Fitting a minibinder to a recombinase strand

One leucine sits at the heart of this site, on a beta strand of a resolvase/invertase-type recombinase catalytic domain-containing protein from Clostridia. The starting design, a 65-residue minibinder, reaches it from two directions: its second strand pairs with the leucine's backbone, and its second helix rests against the same residue.

Target sequence: MKAVLYCRVDGPQTSFALDAIKGQQLYLMDFAKKNNMEIAGIYLDVGYHGRTMDRPGLQSVMQAVKEGNADVILVTNYNRLYRGRFPKELQELPVVSLKEQSRKRERGGKEHDI

Starting binder: GILVIEFRGMTAKEIVKEFLQILKKSKDLSPEDLRFIRELFDMLLYMLNDKNKTFRVTIIFNFKN

Predicted complex (target, then binder):
């Protein structure tokens, strides 16, 4: 199973933003290793807002899935991928959220209806 | 700035050598971007650190001004 890791912060390159994205990267890498996933890519969007599709890393992970180069997209929280209701383009993607996976009773709480 | 890196069938040591060459030749990166890239790459190396295992990985750093 091939995974791509997606990390995002919307703030500038401060020490706070670095710590936040380091935390995301570490958590995702650990999950992939524990689940015997092959990490095919790591995509980081620094300084990008979560309510726009105009993010290079986001577009790249969507393309990786479309090309068959990734089986899953790993995010720590769904809001890393998109803040609010997922637009149509994201609803069919194989997204795994580590936090919402760990809190299965709240899986549908972010308008993500699967 | 954007930095796109692809490693195909490379050991961790080969990845480190390739990464350092890319940074040495990169003149478009701000000091802040370079700091982020170095710190995040160090974390990647921790995951890739073992043996003569080879890796096929795409890494994309996107920094919005």
């Amino acid at each position: 199973m091939k995974a791509v890791l997606y990390c995002r912060v919307d703030g500038p390159q401060t020490s706070f933003a670095l710590d936040a994205i380091k935390g995301q990267q570490l958590y995702l890498m650990d999950f992939a290793k524990k689940n015997n996933m092959e990490i095919a890519g790591i995509y980081l969007d620094v300084g990008y807002h979560g309510r726009t599709m105009d993010r290079p890393g986001l577009q790249s992970v969507m393309q990786a899935v479309k090309e068959g180069n990734a089986d899953v997209i790993l995010v720590t929280n769904y809001n890393r991928l998109y803040r609010g209701r997922f637009p149509k383009e994201l609803q069919e993607l194989p997204v795994v959220s580590l936090k919402e996976q760990s809190r299965k009773r709240e899986r549908g709480g972010k308008e993500h209806d699967i | 700035g954007i930095l796109v890196i692809e490693f195909r069938g490379m050991t961790a040591k080969e990845i480190v050598k390739e990464f350092l060459q890319i940074l040495k030749k990169s003149k478009d990166l701000s000091p802040e971007d370079l700091r982020f890239i170095r710190e995040l790459f160090d974390m990647l190396l921790y995951m890739l650190n073992d043996k003569n295992k080879t890796f096929r990985v795409t890494i994309i750093f996107n920094f919005k001004n």

Nothing here has been measured in a lab, and both the structures and the effects on binding are a model's predictions. Each step makes one or more substitutions in the baseline, meaning the best binder so far.

Step 1. What does I60Q do? Binder I60, on the second strand, makes backbone hydrogen bonds with target I42 and L44 and lies against target Y43.

Prediction: The modelled interaction gets much stronger, and I60Q enters the baseline. Glutamine keeps those contacts and adds a hydrogen bond to target S60. The likely advantage is its amide, which can engage a polar neighbor as isoleucine cannot.

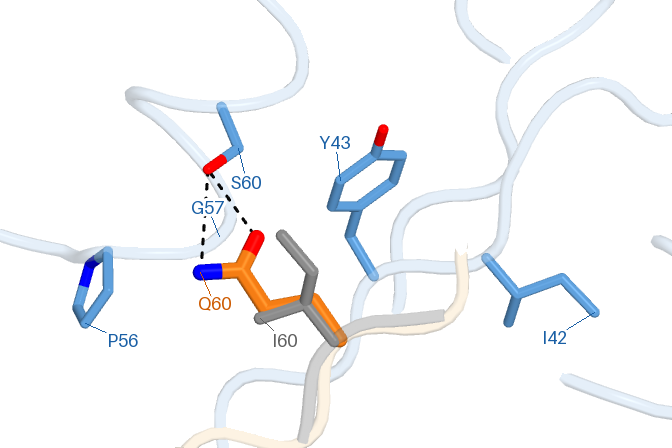
I60Q with target I42, Y43, P56, G57 and S60, showing the old side chain in gray, the new one in orange and the target's residues in blue. In every panel, a dashed line is a polar contact in that particular model; the description keeps to bonds found in a majority of the models.

Step 2. How does E39D/L48Y fare? On the binder helix, E39 touches target L18 and forms a salt bridge with target K22. Binder L48, in a loop, has no regular partner.

Prediction: Much weaker in the model, so the baseline stands. Aspartate retains the salt bridge but leaves target L18, and tyrosine hydrogen-bonds to the backbone of target I39. Binder F36 also loses target Q13, A17 and V46. That lost packing may outweigh the new bond, though neither substitution is tested alone.

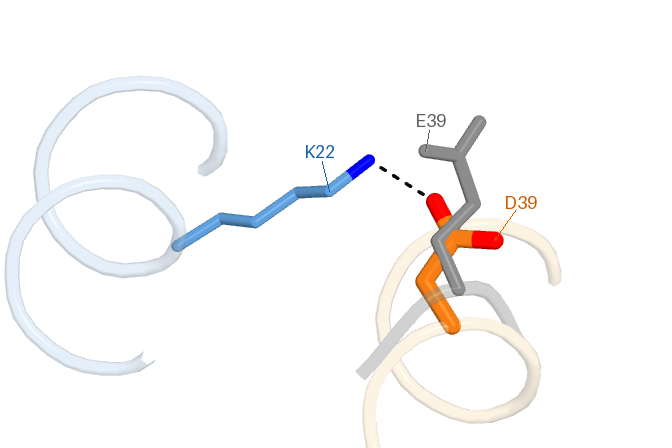
E39D beside target K22, with the old binder overlaid on the new pose.

Step 3. What happens with F61V/K64P/N65Q? Binder F61 rests on target L44. In the binder's tail, K64 pairs its backbone with target V46 and touches target G47 and Y48, while N65 makes no lasting contact.

Prediction: The modelled interaction weakens, and the set is dropped. Valine still reaches target L44, and glutamine remains free. Proline, which has no backbone NH, keeps the packing but loses the bond to target V46. Binder Q60 and F63 gain hydrogen bonds, while binder L40 loses target K22 and Q25. This step alone cannot assign the blame.

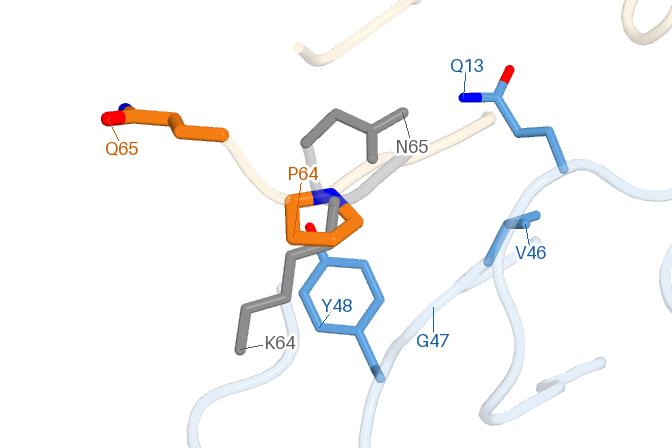
K64P and N65Q with target Q13, V46, G47 and Y48.

Step 4. What follows from F63M? The ring of binder F63 sits against target Q13 and V46 at the end of the paired strand.

Prediction: A large loss of modelled strength, so phenylalanine stays. Methionine touches target Q13 but not V46, and binder L40 loses target Q25 and L44. A broad, rigid ring probably fills this space better than a flexible chain.

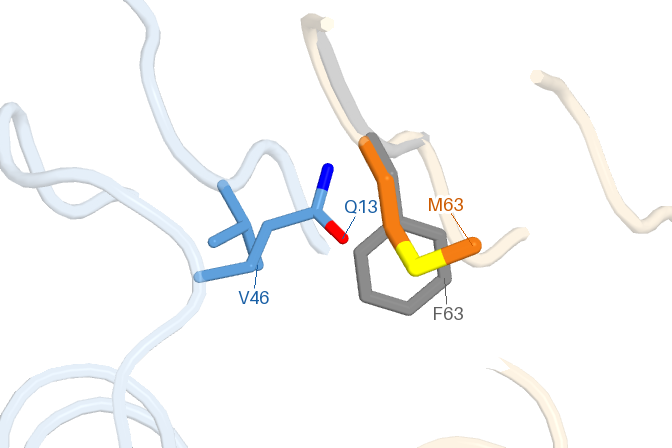
F63M with target Q13 and V46.

Step 5. How does the design respond to I59T? Binder I59, in the pairing strand, only grazes target I42.

Prediction: The modelled interaction gets far weaker, and the substitution is discarded. The model cannot place this variant reliably, so there are no new contacts to interpret. A smaller, polar side chain may disturb the hydrophobic packing that supports the strand.

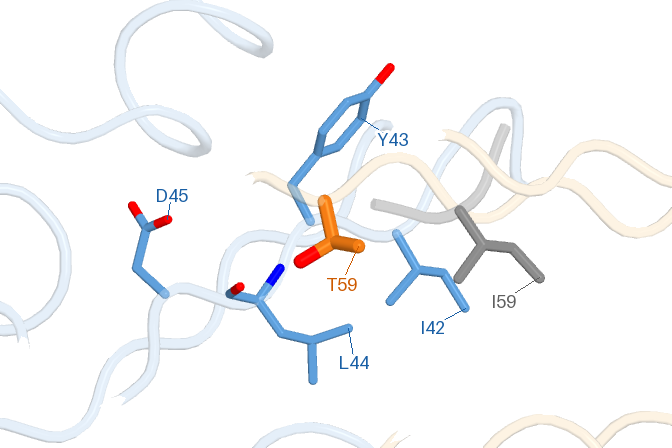
I59T overlaid on the baseline pose, with target I42, Y43, L44 and D45.

Step 6. What does F61H change? Binder F61 presents a nonpolar ring to target L44.

Prediction: Modelled binding weakens sharply, and the baseline is unchanged. The binder shifts, with histidine touching and hydrogen-bonding to target Q13 instead. Binder I2 loses target P56, and binder F36 loses target A17 and V46. A smaller, polar ring seems a poor partner for the leucine.

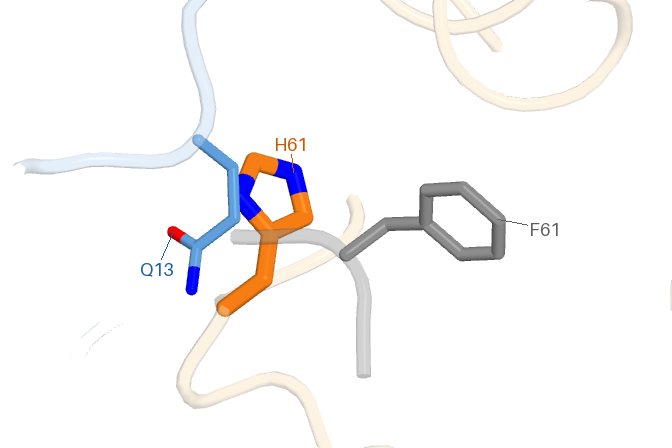
F61H beside target Q13, with the old binder overlaid on the new pose.

Step 7. What comes of L44V/K64P? The binder's own L44, on its helix, brushes target Q25, M29 and I42. Binder K64 has its backbone bond to target V46 and lies along target G47 and Y48.

Prediction: The modelled interaction gets stronger, and both substitutions are carried forward. Valine makes the same faint contacts. Proline keeps the packing and gives up the bond, while binder F63 gains a backbone hydrogen bond to target Y48. Proline may hold the tail in a useful shape, but its share cannot be separated from valine's, and it also appears in the weaker variant of step 3.

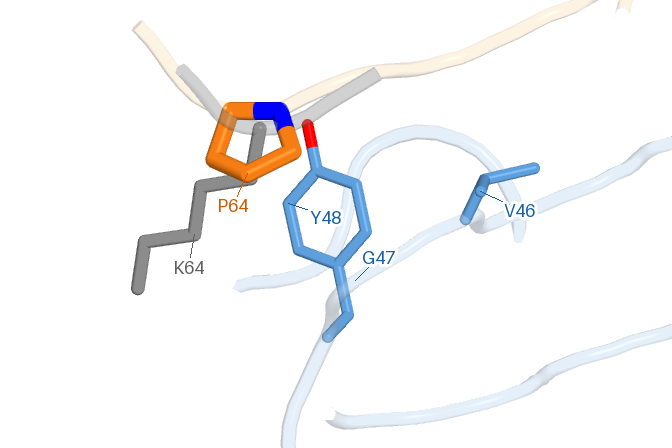
K64P with target V46, G47 and Y48.

Step 8. What about L40M/M43F? Binder L40 nestles among target L18, I21, K22 and L44, with a backbone hydrogen bond to target Q25. A helical turn away, binder M43 covers target K22, Q25 and L26.

Prediction: The pair makes the modelled interaction much weaker and is set aside. The new methionine loses target L44 and the hydrogen bond, and phenylalanine misses target L26. Contacts farther along the helix rearrange too. Both replacements are hydrophobic, which suggests a problem of shape.

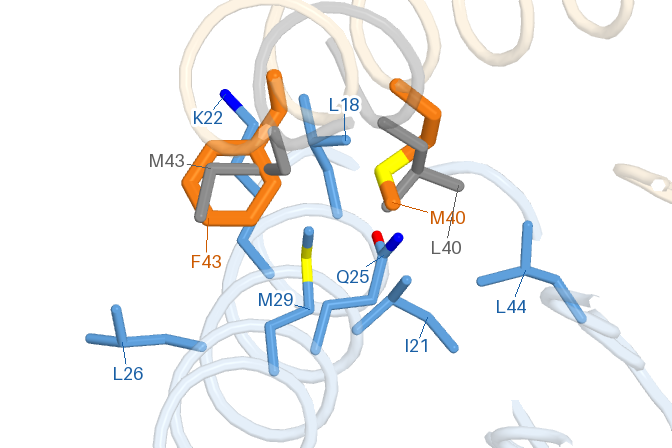
L40M/M43F with target L18, I21, K22, Q25, L26, M29 and L44.

Step 9. How does E39N/L40Q/M43V compare? Binder E39 supplies the salt bridge to target K22, binder L40 fills the patch around target I21 and L44, and binder M43 meets target K22, Q25 and L26.

Prediction: The modelled interaction comes out weaker, so none is kept. Asparagine hydrogen-bonds to target D19 and the backbone of target L18, glutamine bonds to target Q25, and valine touches target Q25, L26 and M29. Binder R35 gains a salt bridge to target D19. These polar gains apparently fail to repay the loss of the original salt bridge and the leucine's packing.

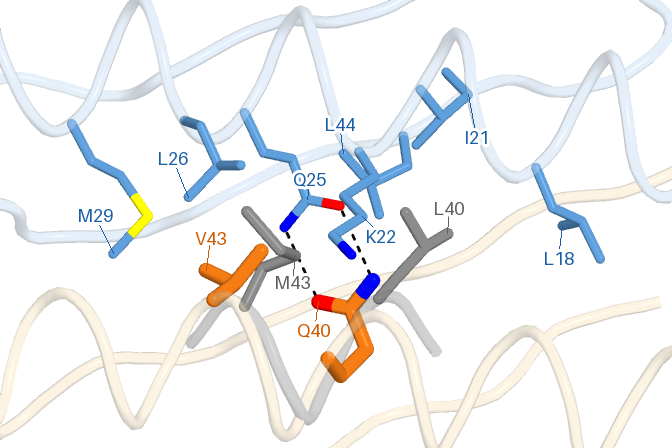
M43V and L40Q with target L18, I21, K22, Q25, L26, M29 and L44.

Step 10. What is the effect of E32S/E39D/L40V? Binder E32 makes a backbone hydrogen bond to target Q13. Binder E39 and L40 both meet target L18 and K22, with the leucine also reaching target I21, Q25 and L44.

Prediction: Modelled strength is about the same, and the baseline stays. Serine skims target L18, aspartate keeps the salt bridge, and valine holds target Q25 and L44. Binder F36 trades target Q13 and A17 for I21, perhaps compensating for valine's shorter reach.

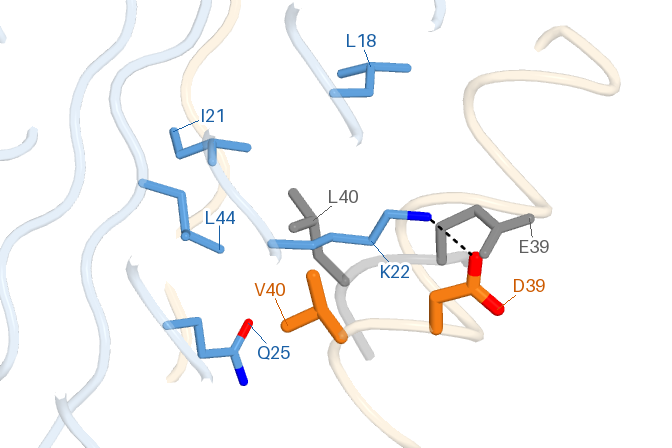
L40V and E39D with target L18, I21, K22, Q25 and L44.

Step 11. What does F61V do by itself? In the baseline, binder F61 still leans on target L44.

Prediction: It leaves the modelled interaction far weaker and is rejected. Valine touches the same leucine, but binder I2, D33 and F36 lose target P56, Q13 and A17, respectively. Binder E39 also nears the like-charged target D19. Together with the histidine result, this suggests that a large nonpolar side chain here helps seat the whole binder.

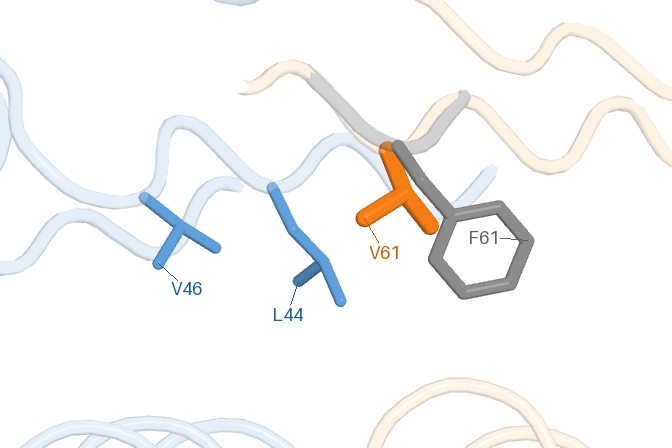
F61V with target L44 and V46.

Step 12. Where does D50M lead? Binder D50 lies in a loop with no consistent target contact.

Prediction: The modelled interaction gets much weaker, with no dependable placement of the binder, so aspartate remains. The contacts do not explain this. Aspartate often stabilizes turns, so the effect could lie within the binder's own fold.

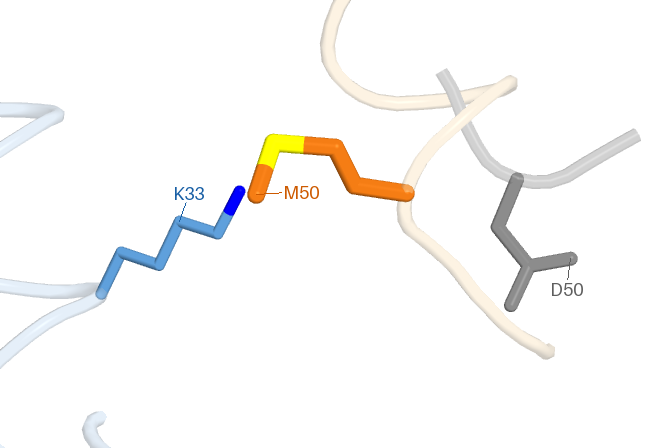
D50M overlaid on the baseline pose, with target K33.

Step 13. Where does R56S lead? Binder R56, early in the pairing strand, makes only glancing contact with target E38, I39 and A40.

Prediction: The modelled interaction strengthens, and R56S joins the baseline. Serine brushes the same residues, while binder Y46 loses target M29. Nothing in these contacts accounts for the gain.

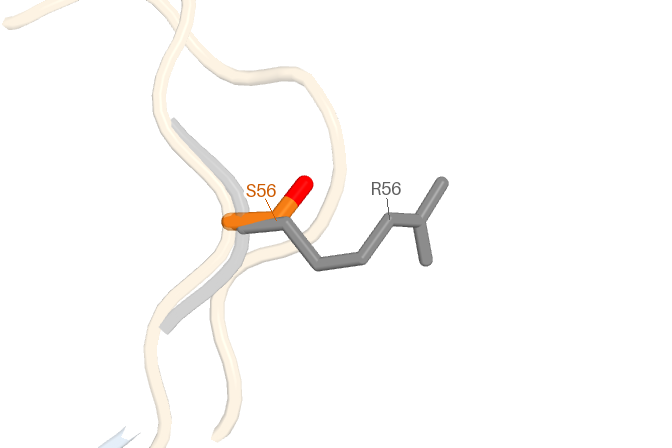
R56S, with no target residue near enough to be drawn.

Step 14. How does M47Y/F61V turn out? Binder M47 touches target I39 from the end of the helix, and binder F61 sits on target L44.

Prediction: Weaker in the model, so neither is adopted. Tyrosine spreads across target M29, K33 and I39, but valine scarcely reaches target L44 and V46, and binder E32 and F36 both lose target Q13. Given step 11, the missing phenylalanine is the likelier cause, and tyrosine's own effect remains unknown.

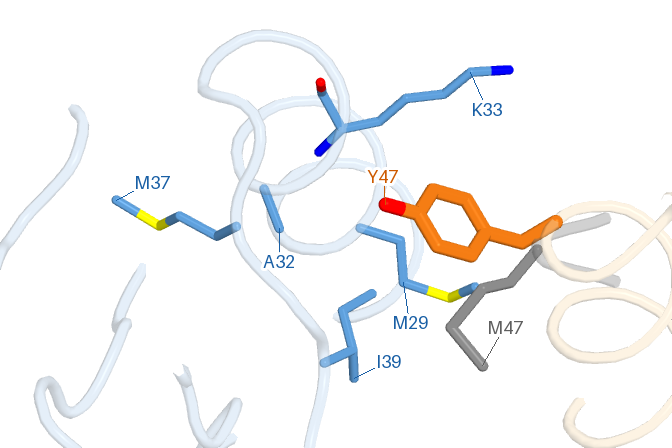
M47Y with target M29, A32, K33, M37 and I39.

Step 15. What results from E39T/N62D? Binder E39 engages target L18 and K22. Binder N62 pairs its backbone with target L44 and V46, makes further hydrogen bonds to target L44 and D45, and lies against target D45, Y48 and P56.

Prediction: Modelled binding becomes far weaker, and the baseline holds. No trustworthy pose emerges. Aspartate lacks asparagine's side-chain hydrogen-bond donor and would put a negative charge beside target D45, while threonine cannot form the salt bridge. Either change could be responsible.

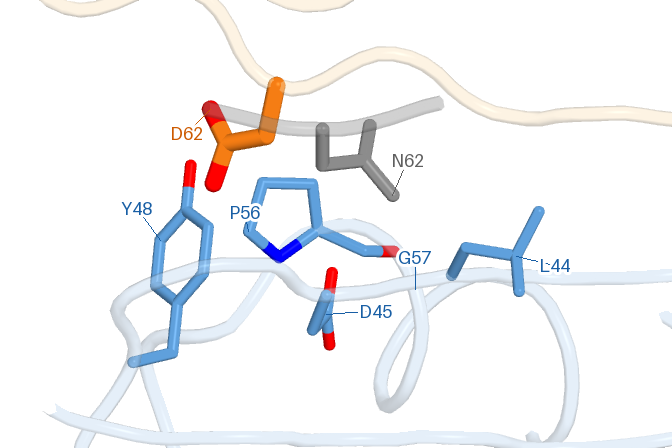
N62D overlaid on the baseline pose, with target L44, D45, Y48, P56 and G57.

Step 16. What does E32K/M43V/V57F do? Binder E32 has its backbone bond to target Q13, binder M43 covers target K22, Q25 and L26, and binder V57 touches target A40 and G41.

Prediction: The modelled interaction gets stronger, and all three are kept. Lysine rests against target Q13, valine retains methionine's partners, and phenylalanine sits on target A40. Binder I59 now settles onto target I42 and L44. Closer seating of the strand may explain the gain, but no single substitution can take the credit.

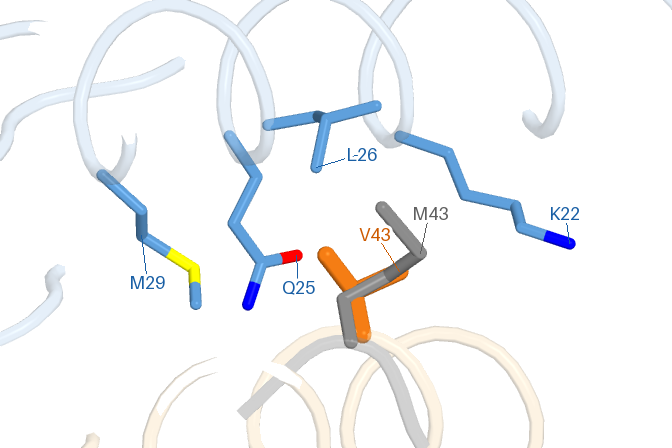
M43V with target K22, Q25, L26 and M29.

The best design overall carries E32K/M43V/L44V/R56S/V57F/I60Q/K64P. Its modelled interaction is much stronger than the starting design's, and its interface is predicted with confidence.

Final binder: GILVIEFRGMTAKEIVKEFLQILKKSKDLSPKDLRFIRELFDVVLYMLNDKNKTFSFTIQFNFPN

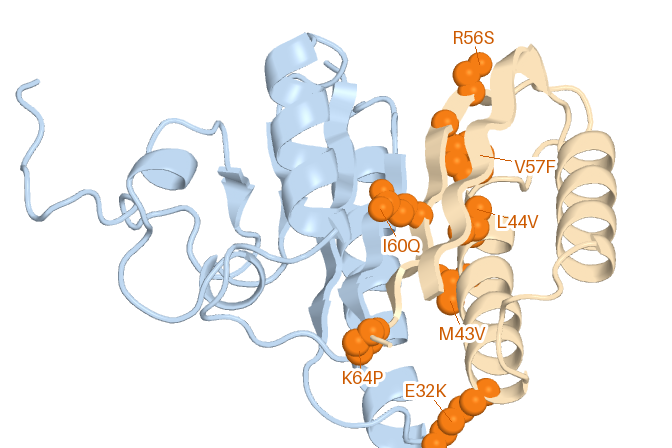
The whole final complex, with the target in pale blue, the binder in pale orange and side chains that differ from the start as orange spheres.

The predictions favor a binder that extends the target's sheet, with the backbones of binder T58, Q60 and N62 pairing along target A40 to V46. Amide side chains suit this strand where they meet polar partners: binder Q60 reaches target S60, and binder N62 reaches target D45. Alternating with them, the model prefers hydrophobic binder residues, with I59 against target I42 and L44, F61 on target L44, and F63 on target Q13 and V46.

On the binder helix, the favored design places F36 and a branched, nonpolar residue at position 40 against the patch around target L18, with an acidic residue at 39 facing target K22. Compact valines at binder positions 43 and 44 and proline at 64 belong to improved designs, though only in combination, while serine at 56 helps on its own.

The predictions argue against shrinking or adding polarity to binder F61, removing the ring of F63, or putting threonine at 59. Combinations that place aspartate at binder position 62, glutamine at 40 or phenylalanine at 43 also fare poorly. Even binder D50, with no regular target contact, is best kept, and an added hydrogen bond is most promising when the surrounding packing survives.